The target was shikimate kinase from Verrucomicrobiota.

Target sequence: MTAADVNLYLVGFMGTGKTTIGRAVAQRIGFTLIDSDQEIERQQGRPITEIFTQDGEPAFRALERAFIENGHPAERAVVSCGGGLIVPAGMLELLQSRGVVICLHASIETILARTARHRHRPLLNVEDPDARVRALYAQREPIYRRAGTMLLTDSRSLSEITGHVIRTWRREAAEFVRRHS

Starting binder sequence: MKMLFEIPPNTPEYERVKKRYEKEIAKVKKQIEEVKEEMKNLDEDDPEYIEKLDELWEDLEFLYNLYMILFYER

Computed backbone of the complex, before any changes:
């Protein structure tokens, strides 16, 4: 495996733009974009809501681990990781053993602004959604701060962030190959 | 806001909060299915296809996280 083939794992909280940035990166470097949540649903033949209801959260986290171990291409993929994927112990290290991990970061204020559009959908009228997002962010932020190279997305264009991700991936992919030679 | 396990069962407060969580969870599940259907129905020849797809994908990520929060609080 050469550095040009090393997988890229994008992690980060919801609202950081993982999907949009991941697609732009995948297009520019010729990789396949894969969303872990959607791919797990396809492989299981069940939506995540049913997996949670029927089997519980620990079962879903085990499926996430299996997905990273053997559920996606070993090379030339940009994997957009679900927001809770790196939370269980050992998952960050597993990702780092498989390729380059880049964390996309945004301030809580930016996350709340970017997710505010969901309150305009007719059926999304839950009690205290900002408080719930803040609580989850506080729980997950320390984990994301350890998740490898962190790239700030606040007040940056898609083109600027995409270029920064690619430059970082190239550098870290070369280092990844050296460590595994 | 109290989680359901913090409220004594068989009280009026318990039933009210339980019903609220059930309604919120049902709304989020319905919204998830609607977003997935919108994604399936996108016109791949639309000049805005990629932008629309990415927006729906971000909505779906938000909804999955909200579902998981509500399921935990229940």
């Amino acid at each position: 495996m050469t550095a040009a083939d090393v997988n890229l794992y994008l992690v980060g909280f919801m609202g950081t733009g993982k999907t949009t940035i991941g697609r732009a990166v995948a297009q520019r470097i010729g990789f396949t974009l894969i969303d872990s949540d959607q791919e797990i649903e396809r492989q299981q033949g069940r939506p995540i809501t049913e997996i949670f209801t029927q089997d519980g959260e620990p079962a879903f986290r085990a499926l996430e681990r299996a997905f990273i171990e053997n559920g996606h291409p070993a090379e030339r993929a940009v994997v957009s990781c679900g927001g809770g994927l790196i939370v269980p112990a050992g998952m960050l290290e597993l990702l780092q053993s498989r390729g380059v991990v880049i964390c996309l970061h945004a301030s809580i204020e930016t996350i709340l602004a970017r997710t505010a559009r969901h309150r305009h959908r007719p059926l999304l009228n839950v009690e205290d959604p900002d408080a719930r997002v803040r609580a989850l962010y506080a729980q997950r932020e320390p984990i994301y701060r350890r998740a490898g190279t962190m790239l700030l997305t606040d007040s940056r264009s898609l083109s600027e962030i995409t270029g920064h991700v690619i430059r970082t991936w190239r550098r870290e992919a070369a280092e990844f190959v050296r460590r595994h030679s | 806001m109290k989680m359901l396990f913090e409220i004594p069962p068989n009280t009026p407060e318990y039933e009210r909060v339980k019903k609220r969580y059930e309604k919120e969870i049902a709304k989020v599940k319905k919204q998830i299915e609607e977003v997935k259907e919108e994604m399936k129905n996108l016109d791949e020849d639309d000049p805005e296809y990629i932008e629309k797809l990415d927006e729906l994908w971000e909505d779906l990520e938000f909804l999955y996280n909200l579902y998981m929060i509500l399921f935990y609080e229940r």

All structures and outcomes described here were predicted computationally, and none was measured in an experiment.

## Trp57→Arg + Glu58→Ser + Tyr64→Arg

This mutant altered the binder's second helix, where Trp57 rested against target Thr19, Asp35 and Gln38, Glu58 made only glancing contact, and Tyr64 touched target Ile48 and hydrogen-bonded to Glu41. Introduced together, the mutations compromised predicted affinity, and the starting design remained the current lead. The mutant could not be placed reliably on the target. Lost aromatic packing may have contributed, but no individual mutation could be blamed.

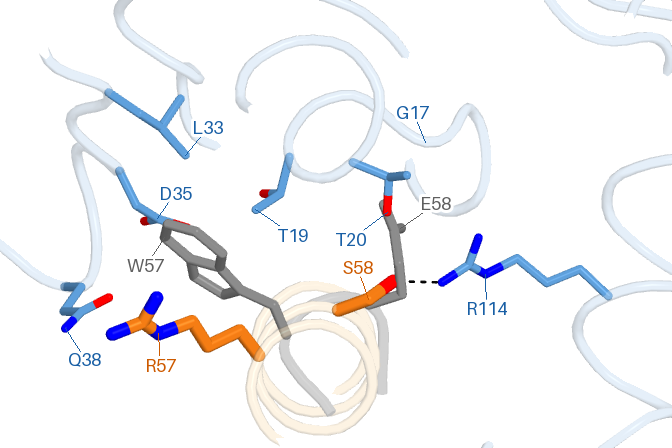
Trp57→Arg + Glu58→Ser near target Thr19, Thr20, Asp35 and Gln38, with old side chains in gray, new ones in orange and target residues in blue. Here and below, any dashes link polar atoms that lie close in one sampled model; the description keeps to bonds found in a majority of the models.

## Leu66→Phe

Leu66, in the binder's second helix, lay against target Val126. With Leu66→Phe, modelled affinity stayed about where it was, and leucine was retained. The ring additionally reached target Arg132 and Leu136, but losses elsewhere, including the hydrogen bond from binder Tyr67 to target Thr53, may have offset the extra packing.

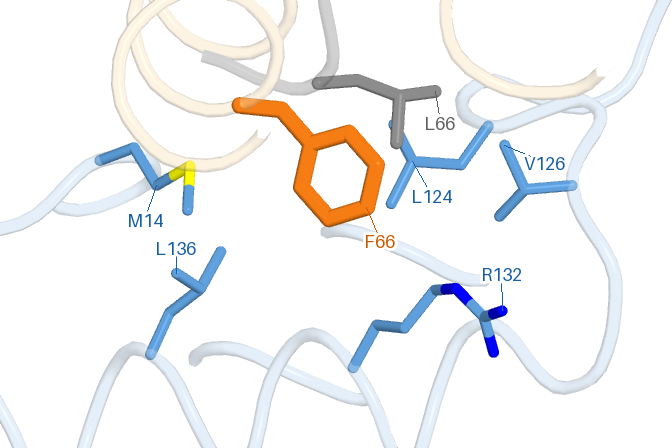
Leu66→Phe beside target Val126, Arg132 and Leu136.

## Phe62→Tyr

Binder Phe62, midway along the second helix, sat among target Met14, Thr115, His118 and Leu124. Given Phe62→Tyr, binding was expected to improve, and this mutant became the current lead. Tyrosine kept those neighbours except Leu124, while binder Leu70 came to rest on target Arg132. A hydroxyl may suit this partly polar site, although no new hydrogen bond appeared to explain the gain.

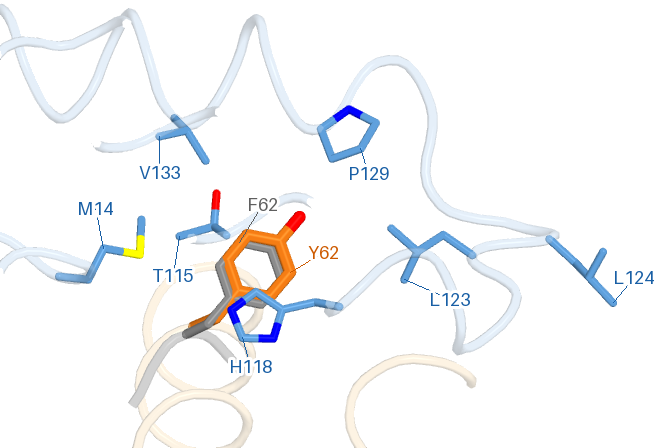
Phe62→Tyr among target Met14, Thr115, His118 and Leu124.

## Glu73→Lys

Near the binder's C-terminus, Glu73 formed a salt bridge with target Arg132. In silico, the affinity of the Glu73→Lys mutant declined sharply relative to the current lead. The lysine merely grazed target Gln139. Reversing the charge probably both removed an attraction and discouraged approach to the arginine, and new packing between binder Tyr72 and target Phe52 did not compensate.

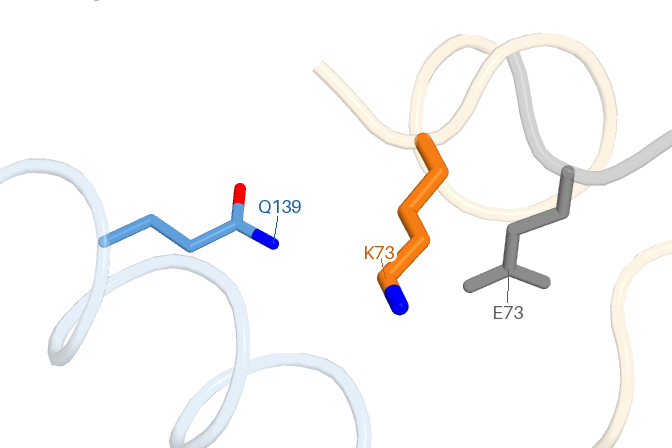
Glu73→Lys near target Gln139, with the earlier binder superimposed on the new pose.

## Gln31→Ile + Asp54→Asn + Leu70→Met

In the binder's first helix, Gln31 touched target Leu123; in its second, Asp54 formed a salt bridge with target Arg23 and Leu70 lay on target Arg132. Predicted affinity following the combined mutations turned out lower.

Binder Ile31 spread across target Arg121, Pro122 and Leu123, and binder Met70 added contact with target Leu124. However, Asn54 offered target Arg23 a hydrogen bond in place of an ion pair, and binder Arg20 lost its bridge to target Glu127. The electrostatic losses plausibly outweighed the added packing, though the mutations were not examined separately.

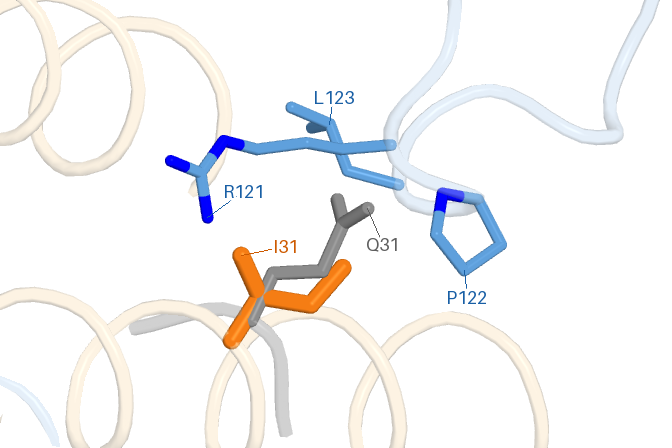
Gln31→Ile beside target Arg121, Pro122 and Leu123.

## Gln31→Met + Asp59→Tyr + Phe71→Met

Asp59, in the binder's second helix, paired with target Arg117 and Arg121 and hydrogen-bonded to His118. Binder Gln31 and Phe71 touched target Leu123 and Phe52, respectively. Introduced into the current lead, these mutations severely compromised computed affinity. No dependable bound arrangement emerged. Replacing a small acid with a bulky neutral ring at a basic patch was a likely cause, but the methionines could also have mattered.

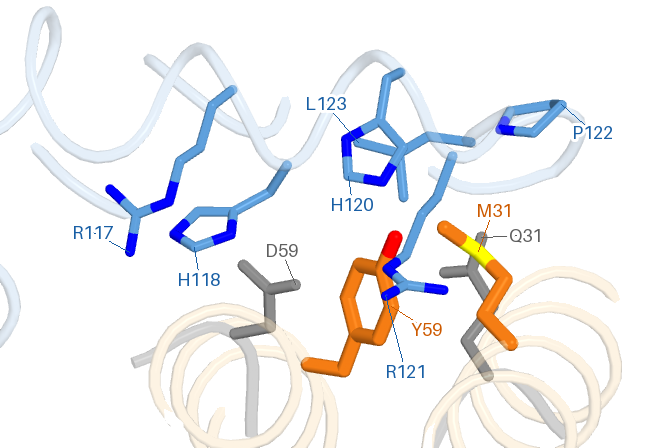
Gln31→Met + Asp59→Tyr near target Arg117, His118, Arg121 and Leu123, with the mutant superimposed on the earlier design's pose.

## Glu73→Asp

This mutation preserved the charge of binder Glu73, the partner of target Arg132, while shortening the side chain by a methylene group. With Glu73→Asp, predicted affinity fell. Aspartate made no persistent target contact, and binder Glu58 also lost its salt bridge to target Arg117. Together with the lysine mutant, this suggested that position 73 needed both negative charge and sufficient reach.

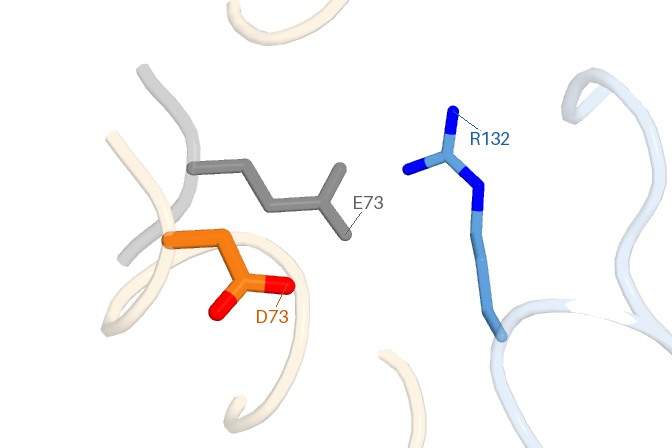
Glu73→Asp shown with target Arg132.

## Met1→Trp

Met1, in the binder's N-terminal loop, leaned on target Arg132. Given Met1→Trp, expected binding was essentially unaltered, and methionine was kept. The indole touched target Ala131 as well as Arg132, but binder Leu70 lost contact with that arginine, so the larger residue apparently redistributed packing without improving it.

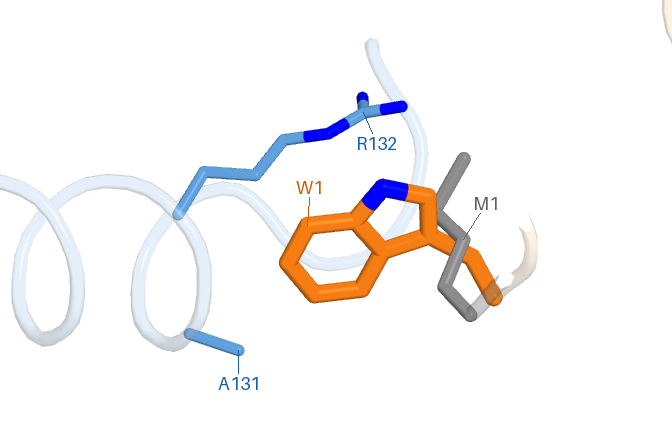
Met1→Trp beside target Ala131 and Arg132.

## Glu61→Trp

Binder Glu61, in the second helix, lay against target Met14 and formed a salt bridge with Lys18. In silico, the affinity of the Glu61→Trp mutant dropped far below that of the current lead. Its position on the target was too uncertain to assign contacts. Tryptophan could not have preserved the ion pair, and its bulk may also have crowded the site.

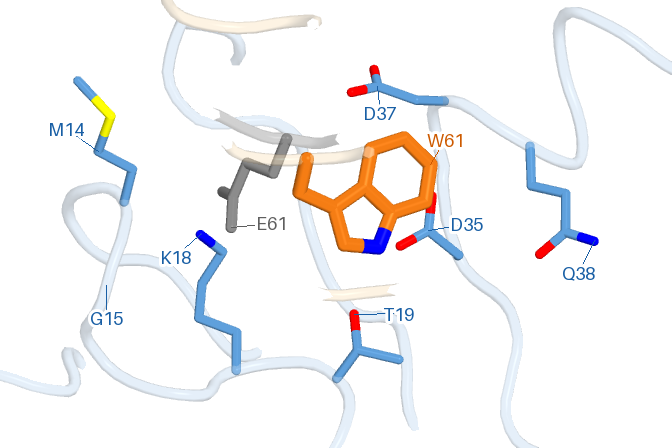
Glu61→Trp near target Met14, Lys18 and Asp37.

## Glu24→Trp + Glu58→Val + Leu70→Tyr

Glu24, in the binder's first helix, touched target Val126, hydrogen-bonded to the backbone of Glu127 despite their like charges, and paired with Arg132. Binder Glu58 engaged target Thr20 and Arg117, while binder Leu70 rested on target Arg132. Modelled affinity following these mutations turned out much lower, and no well-defined complex was obtained. Removing acidic partners of the target's arginines offered a reasonable explanation, although the individual effects remained unresolved.

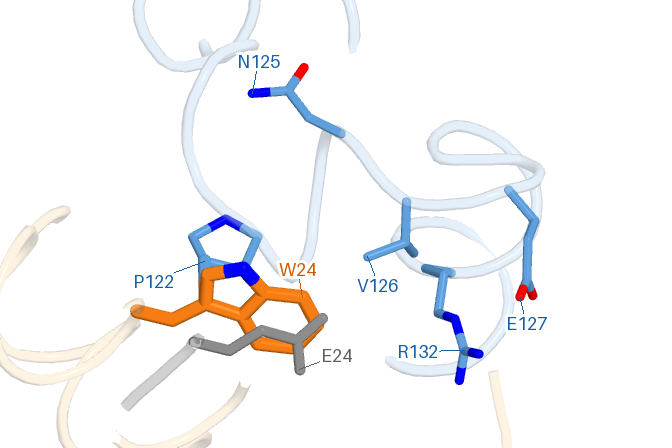
Glu24→Trp near target Val126, Glu127 and Arg132.

## Trp57→Met

In the current lead, binder Trp57 contacted target Thr19 and hydrogen-bonded to Gln38. Introduced alone, Trp57→Met improved predicted affinity, and it was carried forward alongside Tyr62. Methionine lay against target Thr19 and Asp35 and gave up Gln38. The hydrogen bond thus seemed dispensable, and a slimmer, flexible, uncharged side chain may have fitted this surface more easily.

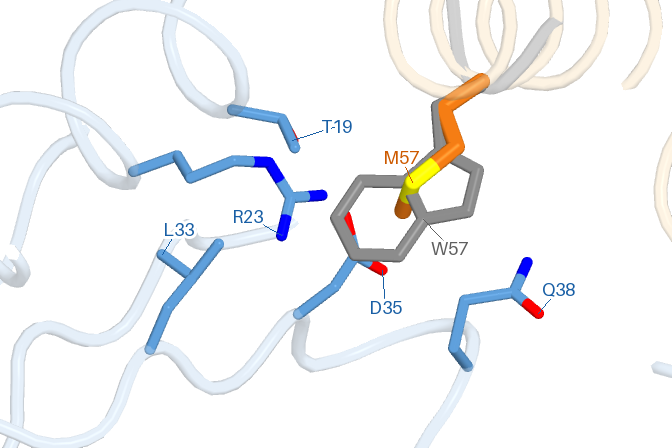
Trp57→Met beside target Thr19, Asp35 and Gln38.

## Lys27→Ser

Lys27, in the binder's first helix, touched Asn125 in a target loop. With Lys27→Ser, computed affinity stayed roughly level, and the current lead was unchanged. Serine kept that contact and hydrogen-bonded to the backbone of target Leu123 and Asn125. Such bonds replace others made with water, which might explain the lack of a net benefit.

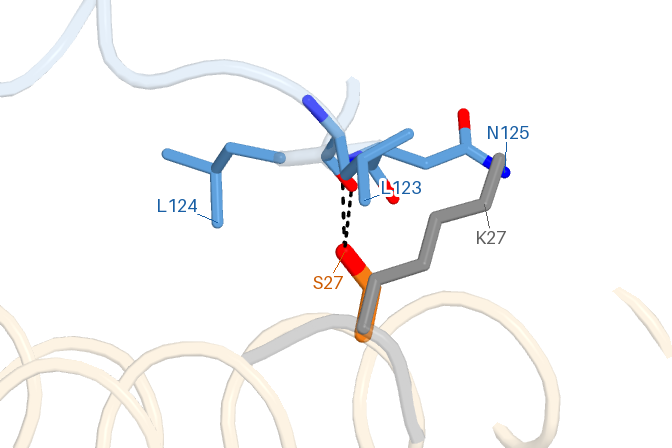
Lys27→Ser beside target Leu123, Leu124 and Asn125.

## Ala26→Glu + Lys27→Ser + Tyr67→Phe

In the binder's first helix, Ala26 had no lasting target contact and Lys27 touched target Asn125. In its second, Tyr67 lay on target Thr49 and Phe52, hydrogen-bonding to the Thr49 backbone and to Thr53. Given this combination, binding was expected to improve, and all three mutations entered the current lead.

Binder Phe67 preserved the ring's packing without the hydrogen bonds, Ser27 only brushed the target loop, and Glu26 found no stable partner. Elsewhere, binder Asp59 regained a salt bridge to target Arg117. Because Lys27→Ser alone had been neutral, the gain probably involved Glu26, Phe67 or the combination, but the contacts did not distinguish these possibilities.

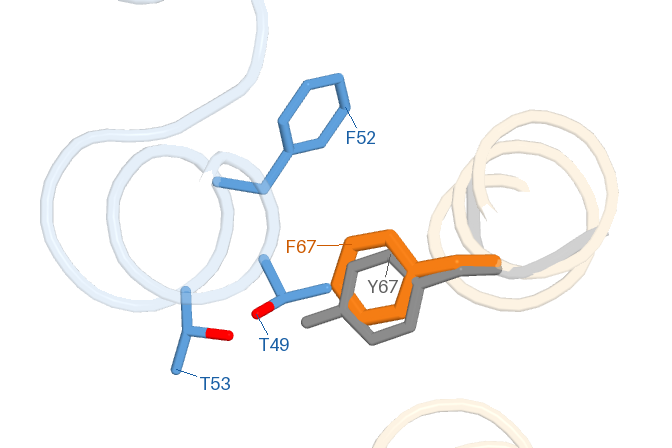
Tyr67→Phe beside target Thr49, Phe52 and Thr53.

## Glu61→Asp

This mutation shortened binder Glu61, which touched target Met14 and paired with Lys18. In silico, the mutant's affinity was on par with the current lead, and glutamate was retained. Aspartate kept both interactions, although it lay near the like-charged target Asp37, and binder Glu58 lost its bridge to target Arg117. Charge appeared to matter more than length here, in contrast to position 73.

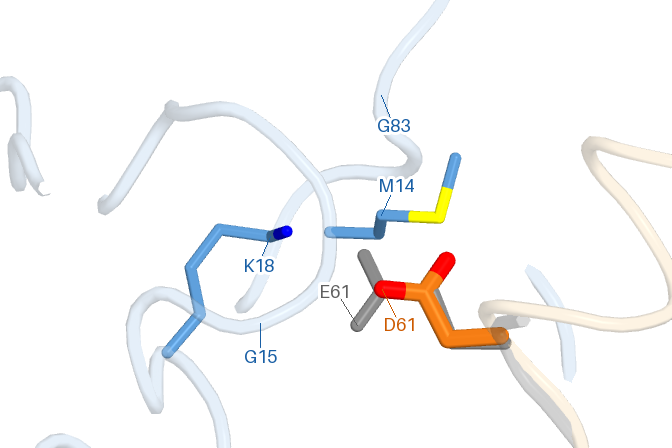
Glu61→Asp near target Met14, Gly15, Lys18 and Gly83.

## Leu60→Arg

Leu60, in the binder's second helix, made only marginal contact with target Gln38. Predicted affinity following Leu60→Arg turned out far lower. The arginine touched target Asp37 and Ile48, hydrogen-bonded to Gln38 and paired with Glu41, but the binder shifted. Its Met1, Glu24 and Lys29 lost contacts with target Arg132, Glu127 and Thr49, respectively. The local gains therefore seemed to come at the expense of the wider fit.

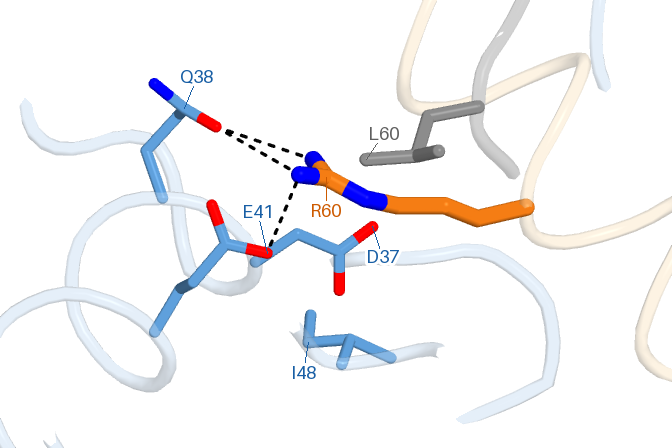
Leu60→Arg near target Asp37, Gln38, Glu41 and Ile48, with the earlier binder superimposed on the new pose.

## Ile69→Phe

Binder Ile69, late in the second helix, nestled against target Arg132 and Leu136. Introduced into the current lead, Ile69→Phe compromised modelled affinity. The ring also reached target Ala135, but the salt bridge from binder Glu73 to target Arg132 disappeared. Its bulk may have disturbed the same pairing that both mutants at position 73 had lost.

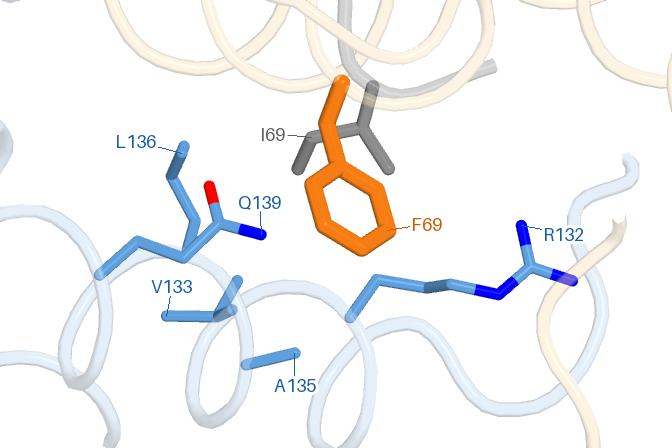
Ile69→Phe beside target Arg132, Ala135 and Leu136.

## The final design and the target's preferences

The best design carried Ala26→Glu + Lys27→Ser + Trp57→Met + Phe62→Tyr + Tyr67→Phe. It had a confidently modelled interface and was predicted to bind far better than the starting design.

Final binder sequence: MKMLFEIPPNTPEYERVKKRYEKEIESVKKQIEEVKEEMKNLDEDDPEYIEKLDELMEDLEYLYNLFMILFYER

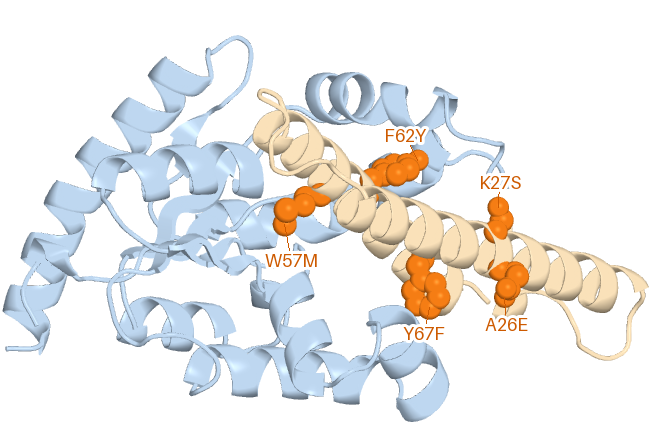
The final complex, with the target in pale blue, the binder in pale orange and side chains that differ from the start as orange spheres.

The predictions favored a binder whose second helix presented acids to the target's basic residues. The clearest cases were position 73, where glutamate reached target Arg132, and position 61, where either acid served target Lys18. Binder Asp54, Glu58 and Asp59, with Glu24 in the first helix, also paired with target arginines, although evidence of their importance came only from combined mutations.

Among these charges, the predictions favored uncharged side chains of suitable size: methionine at 57 against target Thr19 and Asp35, tyrosine at 62 against Met14, Thr115 and His118, and isoleucine at 69 against Arg132 and Leu136. Binder Phe67, Met68 and Phe71 covered the hydrophobic surface around target Phe52, with no apparent need for a hydroxyl at 67. Larger rings at binder positions 1 and 66 brought no predicted benefit. The changes to avoid, on these predictions, were shortening or reversing the acid at 73, placing bulky aromatics at 61 or 69, and introducing arginine at 60, where new contacts came with displacement of the binder.